The starting design was a helical minibinder of 94 residues, and it had no reliably predicted seat on its target, histone H2A from Nephilidae (the sequence may be one domain of the protein).

Target sequence: MPGKTKKKLSKYEKYLRHKNIAIDWVRNNLKEIIKGDVDHETALYMASVLDYAIAEVVEVSNEIANARHSPSGVIEVEDIKATLDLDLELHQLFETCMIIYEMWRYYDSM

Starting binder: VKLSEEAMRVLLRLMLILSKSMAKELNEAFKELKEKKEKGEEVDDEEVEEAIKKAVKKSFGKFGVFASLKNDDEEAVKFLVKAAKKAFKEIEKE

This is the structural model for those sequences.
């Protein structure tokens, strides 16, 4: 097969590097959960999904922070909670995660 | 865009919980799709969507805390499928 020695520098890798997603963070967390090798494409797909979810939450939270006239434009925890309460898709996706998080906060405060 | 230190911790913790909830089933689904590609089989957007949807529903049904989402988890599945499809399409355009 002549001429095709080109490495598959996938558009995933180019996109994720441009978006500043922490692929290594995703890979390390998946390795701990699976207790085994994590396929490179699996890490890229999961990083893409998490990057998109993070971007969505941050975007809506920023709109909420701006609407309450945050002096420095800084997103606070209350903005994230409001986002998850108001946006139906994000609410249903993260409802159980918020319950688990609030249980952990309560336990730590004891 | 700036997040306070506490908001950053909450966001990362939520992402970690979500990742742990889905990691095993998603990894298995992506491995199956990769095996198809290595055999020269076609893997189109519809098959990726179904594999992700199946993995997410299986993940929610396997964990006791998430069992209540099993019958009404359509919005969560739609969000994850939409996110993956958009990321995949943007990568292919570039």
């Amino acid at each position: 097969m002549p001429g095709k020695t080109k490495k598959k520098l996938s558009k995933y890798e180019k996109y994720l590097r441009h978006k500043n997603i922490a692929i290594d963070w995703v890979r390390n967390n998946l390795k701990e959960i699976i207790k085994g090798d994590v396929d490179h494409e699996t890490a890229l797909y999961m990083a893409s999904v998490l990057d998109y979810a993070i971007a969505e939450v941050v975007e809506v939270s920023n709109e909420i922070a701006n609407a309450r006239h945050s002096p420095s434009g800084v997103i606070e925890v209350e903005d994230i909670k409001a986002t998850l309460d108001l946006d139906l898709e994000l609410h249903q996706l993260f409802e159980t995660c918020m319950i688990i998080y609030e249980m952990w906060r309560y336990y730590d405060s004891m | 865009v700036k997040l306070s230190e506490e908001a950053m911790r909450v966001l990362l913790r939520l992402m970690l919980i979500l990742s742990k909830s889905m990691a095993k089933e998603l990894n298995e689904a992506f491995k199956e799709l990769k095996e198809k590609k290595e055999k020269g089989e076609e893997v189109d957007d519809e098959e990726v969507e179904e594999a992700i949807k199946k993995a997410v529903k299986k993940s929610f049904g396997k964990f006791g805390v998430f069992a209540s989402l099993k019958n009404d988890d359509e919005e969560a599945v739609k969000f994850l499928v939409k996110a993956a499809k958009k990321a995949f399409k943007e990568i292919e355009k570039e």

Every structure and effect described here came from a computed assessment of the interface, not from measurement. Each mutant was made from the incumbent, the best design so far, and its mutations were carried forward only if it ranked higher.

## Mutant 1: K86M

Binder Lys86 lay in helix 4, with no assignable partner. As I read it, K86M was a non-event for predicted binding. The pose remained uncertain, and the starting design stayed.

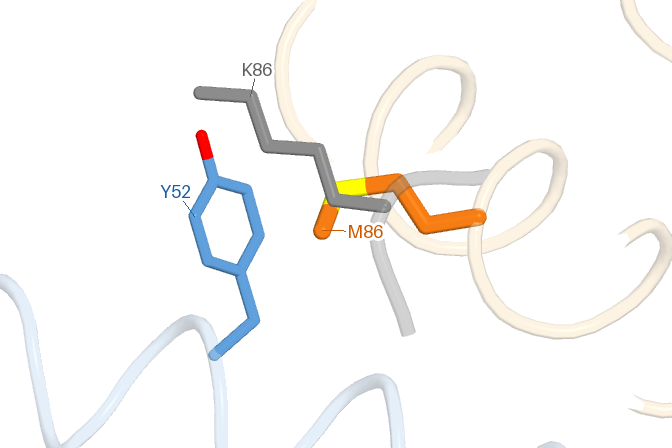
K86M with target Tyr52, showing the old side chain in gray, the new one in orange and the target in blue. In every panel, a dashed line is a polar contact in that particular model; a bond that most other predictions lack is treated as absent in the text.

## Mutant 2: A7F+E92D

Binder Ala7 in helix 1 and Glu92 in helix 4 likewise lacked dependable contacts. With A7F+E92D, predicted binding went down. There was still no trustworthy pose to explain why.

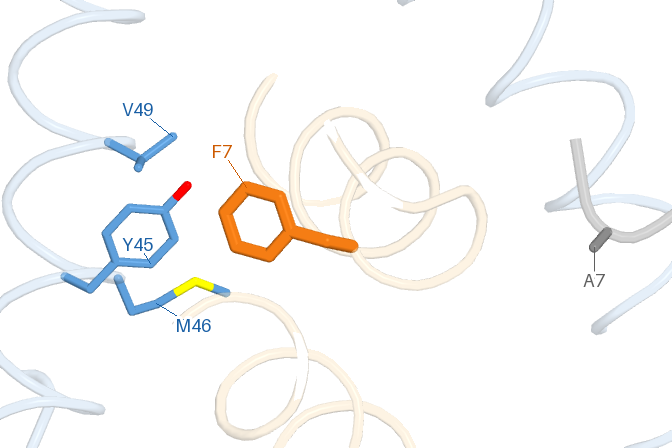
A7F with target Tyr45, Met46 and Val49, the old binder overlaid on the new pose.

## Mutant 3: L26F

Binder Leu26 sat in helix 1, its partners unknown. Relative to the incumbent, modelled binding improved greatly with L26F. The binder now had a defined pose, with Phe26 against target Met46 and Val49. The broad aromatic ring probably covered this hydrophobic patch better than leucine. This mutant became the incumbent.

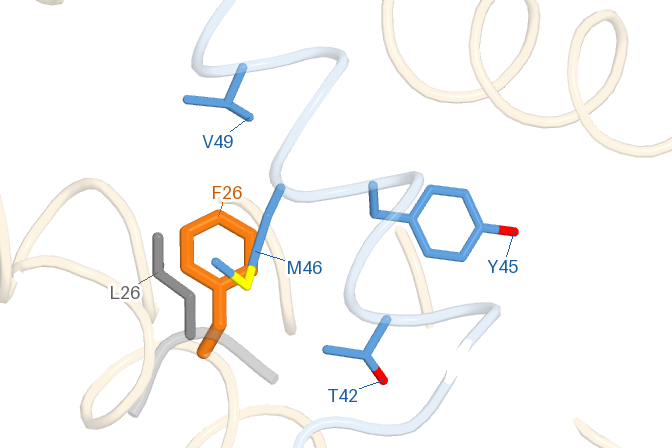
L26F with target Thr42, Tyr45, Met46 and Val49.

## Mutant 4: E90I

Binder Glu90, in helix 4, made no lasting target contact. Predicted binding by the E90I mutant trailed that of the incumbent. Isoleucine found no partner either. Binder Lys34 gained a salt bridge to target Asp39, but helix 1 lost contacts with target Val58 and Trp25, suggesting an indirect cost.

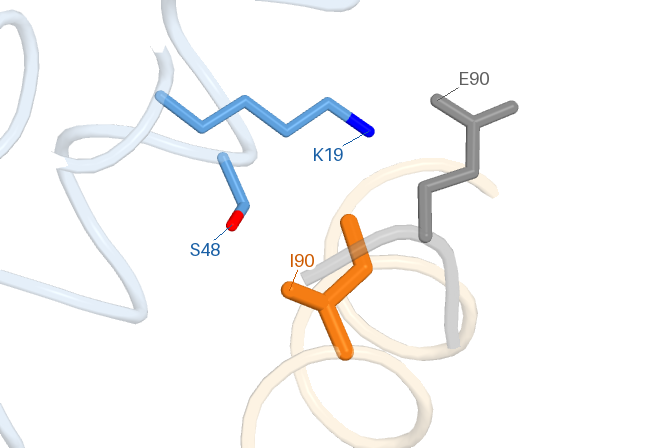
E90I with target Lys19 and Ser48, the old binder overlaid on the new pose.

## Mutant 5: E6D+A7V

In helix 1, binder Glu6 grazed target Val77, while Ala7 rested against target Ile75, Glu76 and Val77. To my eye, E6D+A7V made little difference to predicted binding. Asp6 still grazed Val77, and Val7 traded target Ile75 for Ile80. The binder's N-terminal loop lost its hold on Ile75, perhaps offsetting any benefit. Neither mutation was kept.

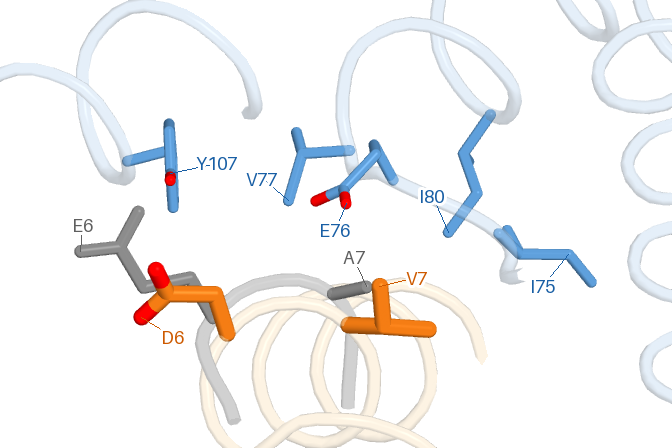
E6D+A7V with target Ile75, Glu76, Val77 and Ile80.

## Mutant 6: L12Y+F79L

Binder Leu12 in helix 1 touched target Trp25, and Phe79 in helix 4 lay across target Leu9, Tyr12, Glu13 and Leu16. With L12Y+F79L, computed binding went up, and both were kept. The new tyrosine stayed on Trp25, while Leu79 retained only target Tyr12. Elsewhere, binder Asn27 gained a hydrogen bond to the backbone of target Asp37, and contacts formed with target His18 and Asp39. Pairing two aromatic rings may have helped, but neither mutation was tested alone.

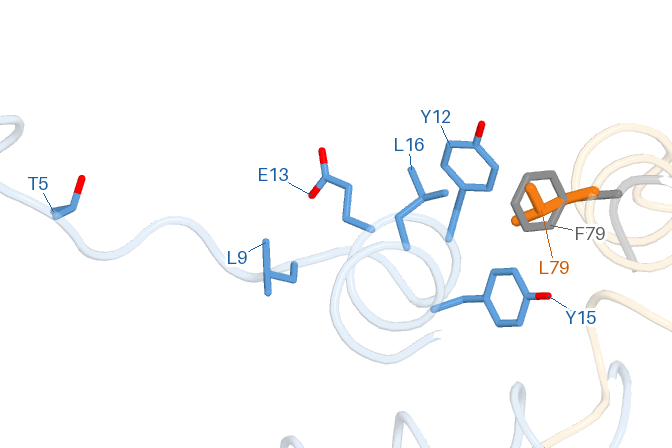
F79L with target Leu9, Tyr12, Glu13 and Leu16.

## Mutant 7: M15F+N27I

In helix 1, binder Met15 nestled among target Ile21, Ala22, Trp25 and Ile54, and Asn27 bonded to target Asp37. Against the incumbent, predicted binding deteriorated with M15F+N27I. The pose moved, Phe15 met target Val26, Leu50 and Ile54, and Ile27 had no steady partner. Either a rigid ring in place of flexible methionine or the lost hydrogen bond could have been responsible.

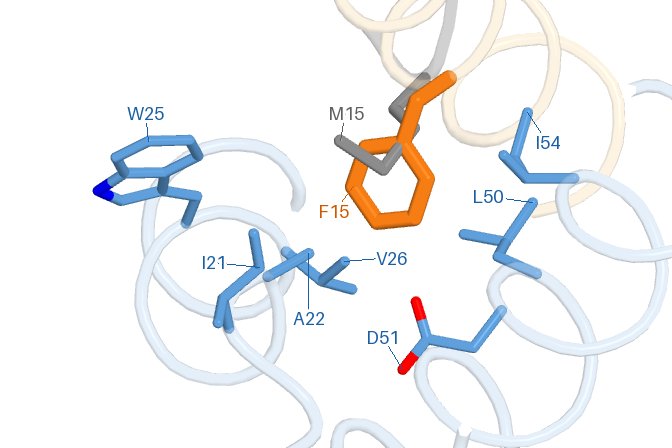
M15F with target Ile21, Ala22, Trp25, Val26, Leu50 and Ile54.

## Mutant 8: I52V+A84E

Binder Ile52 in helix 2 brushed target Tyr45 and Val49, and Ala84 in helix 4 sat against target Leu44 and Tyr45. Modelled binding by I52V+A84E fell short of the incumbent's. Val52 stayed marginal, while Glu84 left Leu44 and formed a salt bridge with target Arg27 and a hydrogen bond to target Ser48. Those bonds may not have repaid the cost of stripping water from a charged group, though Val52 could also have contributed.

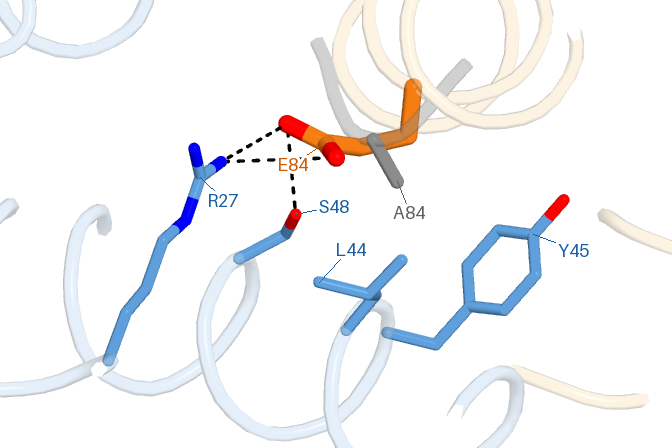
A84E with target Arg27, Leu44, Tyr45 and Ser48, the old binder overlaid on the new pose.

## Mutant 9: R9Q+V48S

Binder Arg9 in helix 1 had no regular partner, and Val48 in helix 2 leaned on target Tyr45. The way I saw it, R9Q+V48S was a large loss for predicted binding. Gln9 stayed free, Ser48 hydrogen-bonded to Tyr45, and the binder shifted, its Phe63 leaving target Leu93. A hydroxyl was possibly a poor substitute for nonpolar packing, although the lost charge was not tested separately.

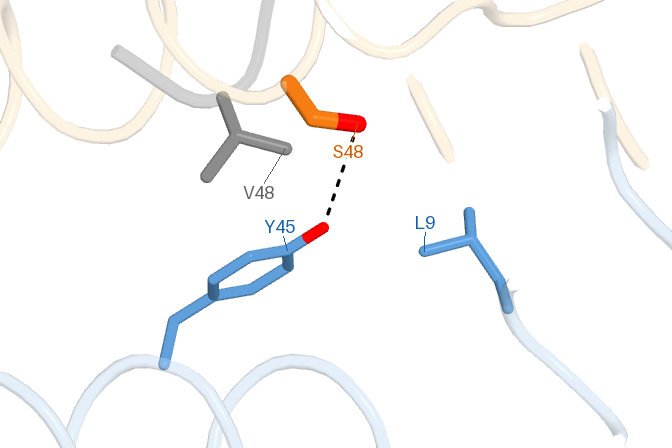
V48S with target Leu9 and Tyr45, the old binder overlaid on the new pose.

## Mutant 10: V56F

Binder Val56 in helix 2 contacted target Val49. With V56F, expected binding dropped. The ring reached only the same valine, and the binder's polar links to target Asp37 and Asp39 disappeared. The extra bulk probably disturbed the neighbouring fit.

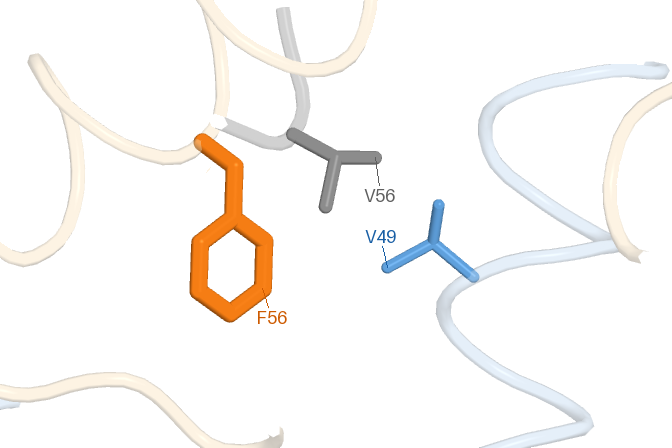
V56F with target Val49.

## Mutant 11: M8Q+A76V

Binder Met8 in helix 1 skimmed target Ile21, and Ala76 in helix 4 touched target Tyr52. Relative to the incumbent, predicted binding persisted about unchanged with M8Q+A76V. Gln8 made no steady contact and Val76 stayed on Tyr52, suggesting some tolerance at both positions. Neither was kept.

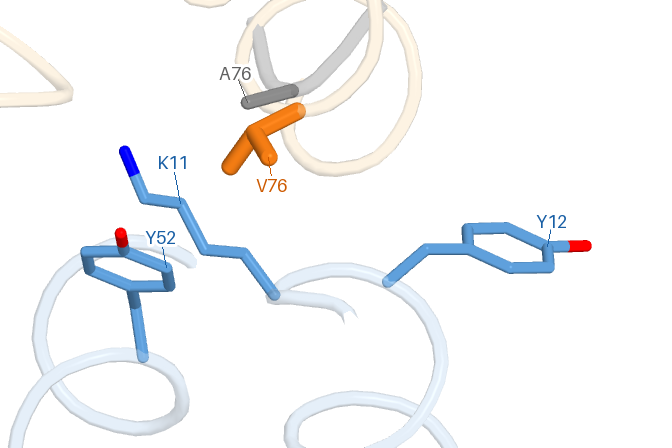
A76V with target Lys11, Tyr12 and Tyr52.

## Mutant 12: L3N+K37N

Binder Leu3, in the N-terminal loop, lay against target Ile75, and Lys37 in helix 1 formed a salt bridge with target Glu41. Predicted binding by L3N+K37N lagged far behind the incumbent's. The binder could no longer be placed reliably. Asparagine offered neither a greasy surface nor a charge, so either or both of these anchors probably mattered.

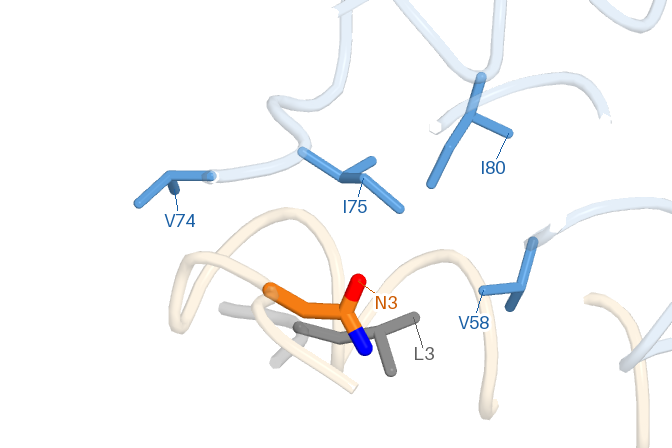
L3N with target Val58, Val74, Ile75 and Ile80.

## Mutant 13: A23I+E75G

Binder Ala23 in helix 1 only just reached target Val38 and Met46, and Glu75, in a loop, brushed target Tyr12. In my reading, A23I+E75G was a gain for predicted binding, and both were carried forward. Ile23 settled against target Asp37 and Val38, Gly75 had no steady partner, and binder Ile52 regained target Tyr45. Isoleucine plausibly filled spare room, though the loop change may have shared the credit.

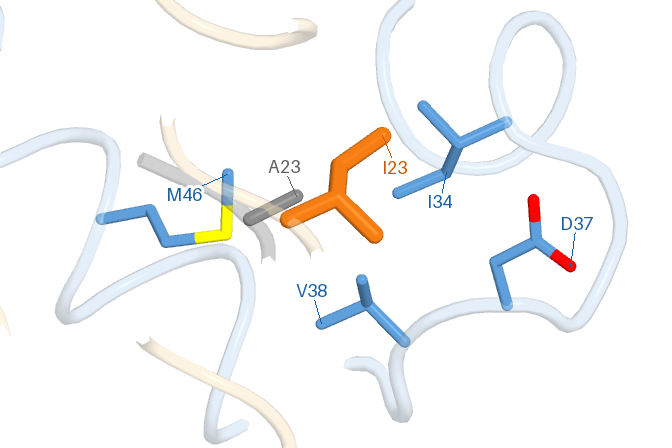
A23I with target Ile34, Asp37, Val38 and Met46.

## Mutant 14: R13K+L14P

In helix 1, binder Arg13 had no stable contact, while Leu14 pressed on target Leu84 and Phe94. With R13K+L14P, modelled binding declined. In an altered pose, Lys13 met target Met98 and Tyr101, and Pro14 met target Phe94 and Cys97. Proline lacks the backbone hydrogen-bond donor that a helix uses and may have distorted this one.

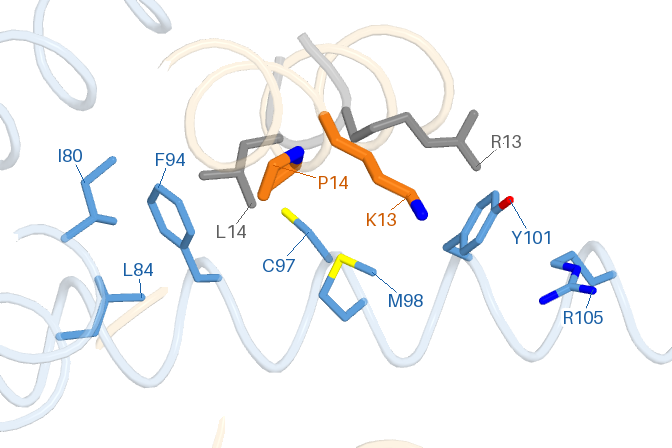
R13K+L14P with target Leu84, Phe94, Cys97, Met98 and Tyr101.

## Mutant 15: R13K+F66E

The unengaged binder Arg13 changed again, now alongside loop residue Phe66, which covered target Ala53 and Leu93. Compared with the incumbent, predicted binding deteriorated sharply. The binder moved, Lys13 reached target Tyr101 and Trp104, and Glu66 held no partner. A carboxylate probably suited that hydrophobic patch poorly, but R13K, present here and in the previous mutant, could not be cleared.

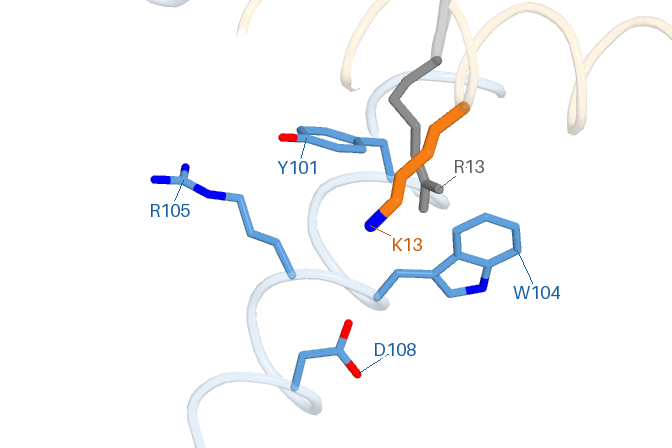
R13K with target Tyr101, Trp104, Arg105 and Asp108.

## Mutant 16: V10I+E94L

Binder Val10 in helix 1 touched target Val77 and Ile80, and the binder's terminal Glu94 had no fixed partner. Computed binding by V10I+E94L trailed the incumbent's by a wide margin. Ile10 exchanged target Ile80 for Tyr101, Leu94 remained free, and helix 4 lost contacts with target Tyr12, Tyr15 and Leu44. The local changes did not readily explain those distant losses.

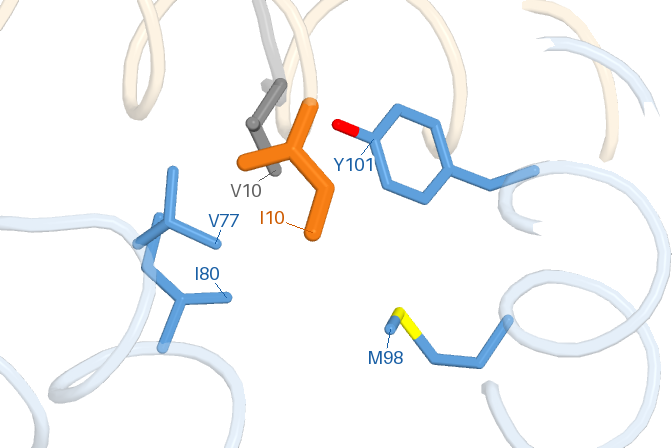
V10I with target Val77, Ile80, Met98 and Tyr101.

## Mutant 17: S4T+F88V

Binder loop residue Ser4 hydrogen-bonded to target Glu76 and, backbone to backbone, to target Ile75. Binder Phe88 in helix 4 rested on target Glu41 and Leu44. I counted S4T+F88V as a loss for predicted binding. Thr4 kept the backbone bond but lost the one to Glu76, and Val88 reached only Leu44. Either loss might have explained the decline.

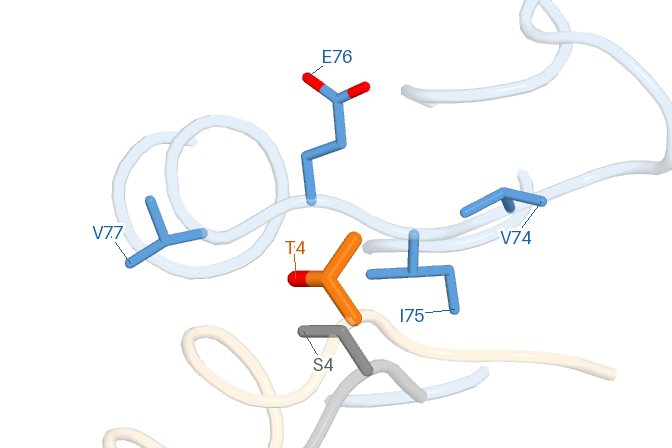
S4T with target Val74, Ile75, Glu76 and Val77.

## The resulting design

The best design was mutant 13, carrying L12Y+A23I+L26F+E75G+F79L. It ranked far above the start and had a confidently predicted interface.

Final binder: VKLSEEAMRVLYRLMLILSKSMIKEFNEAFKELKEKKEKGEEVDDEEVEEAIKKAVKKSFGKFGVFASLKNDDEGAVKLLVKAAKKAFKEIEKE

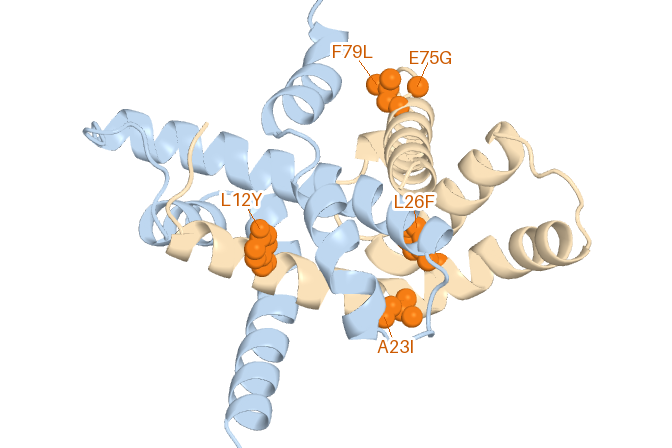
The final complex, with the target in pale blue, the binder in pale orange and side chains that differ from the start as orange spheres.

## What the target wanted

The predictions favored a long hydrophobic face on binder helix 1. The clearest evidence was for phenylalanine at position 26, against target Met46 and Val49. Binder Val10, Leu14, Met15 and Leu18 extended that face, as did aromatic Tyr12 and branched Ile23, each of which arrived with another mutation. Nonpolar side chains at binder positions 48, 66, 84 and 88 covered target Leu44, Tyr45, Ala53 and Leu93. Around this core, the favored design kept its N-terminal loop on target Ile75, a hydrogen-bond donor at position 27 for target Asp37, and a positive charge at position 37 for target Glu41.

The predictions disfavored phenylalanine at binder position 56 and isoleucine at 90. On the weaker evidence of paired mutations, they also argued against polar replacements at 3, 48, 66 and 84, proline at 14 and a rigid ring at 15. Mutants that gained a hydrogen bond or salt bridge while giving up hydrophobic packing often ranked lower.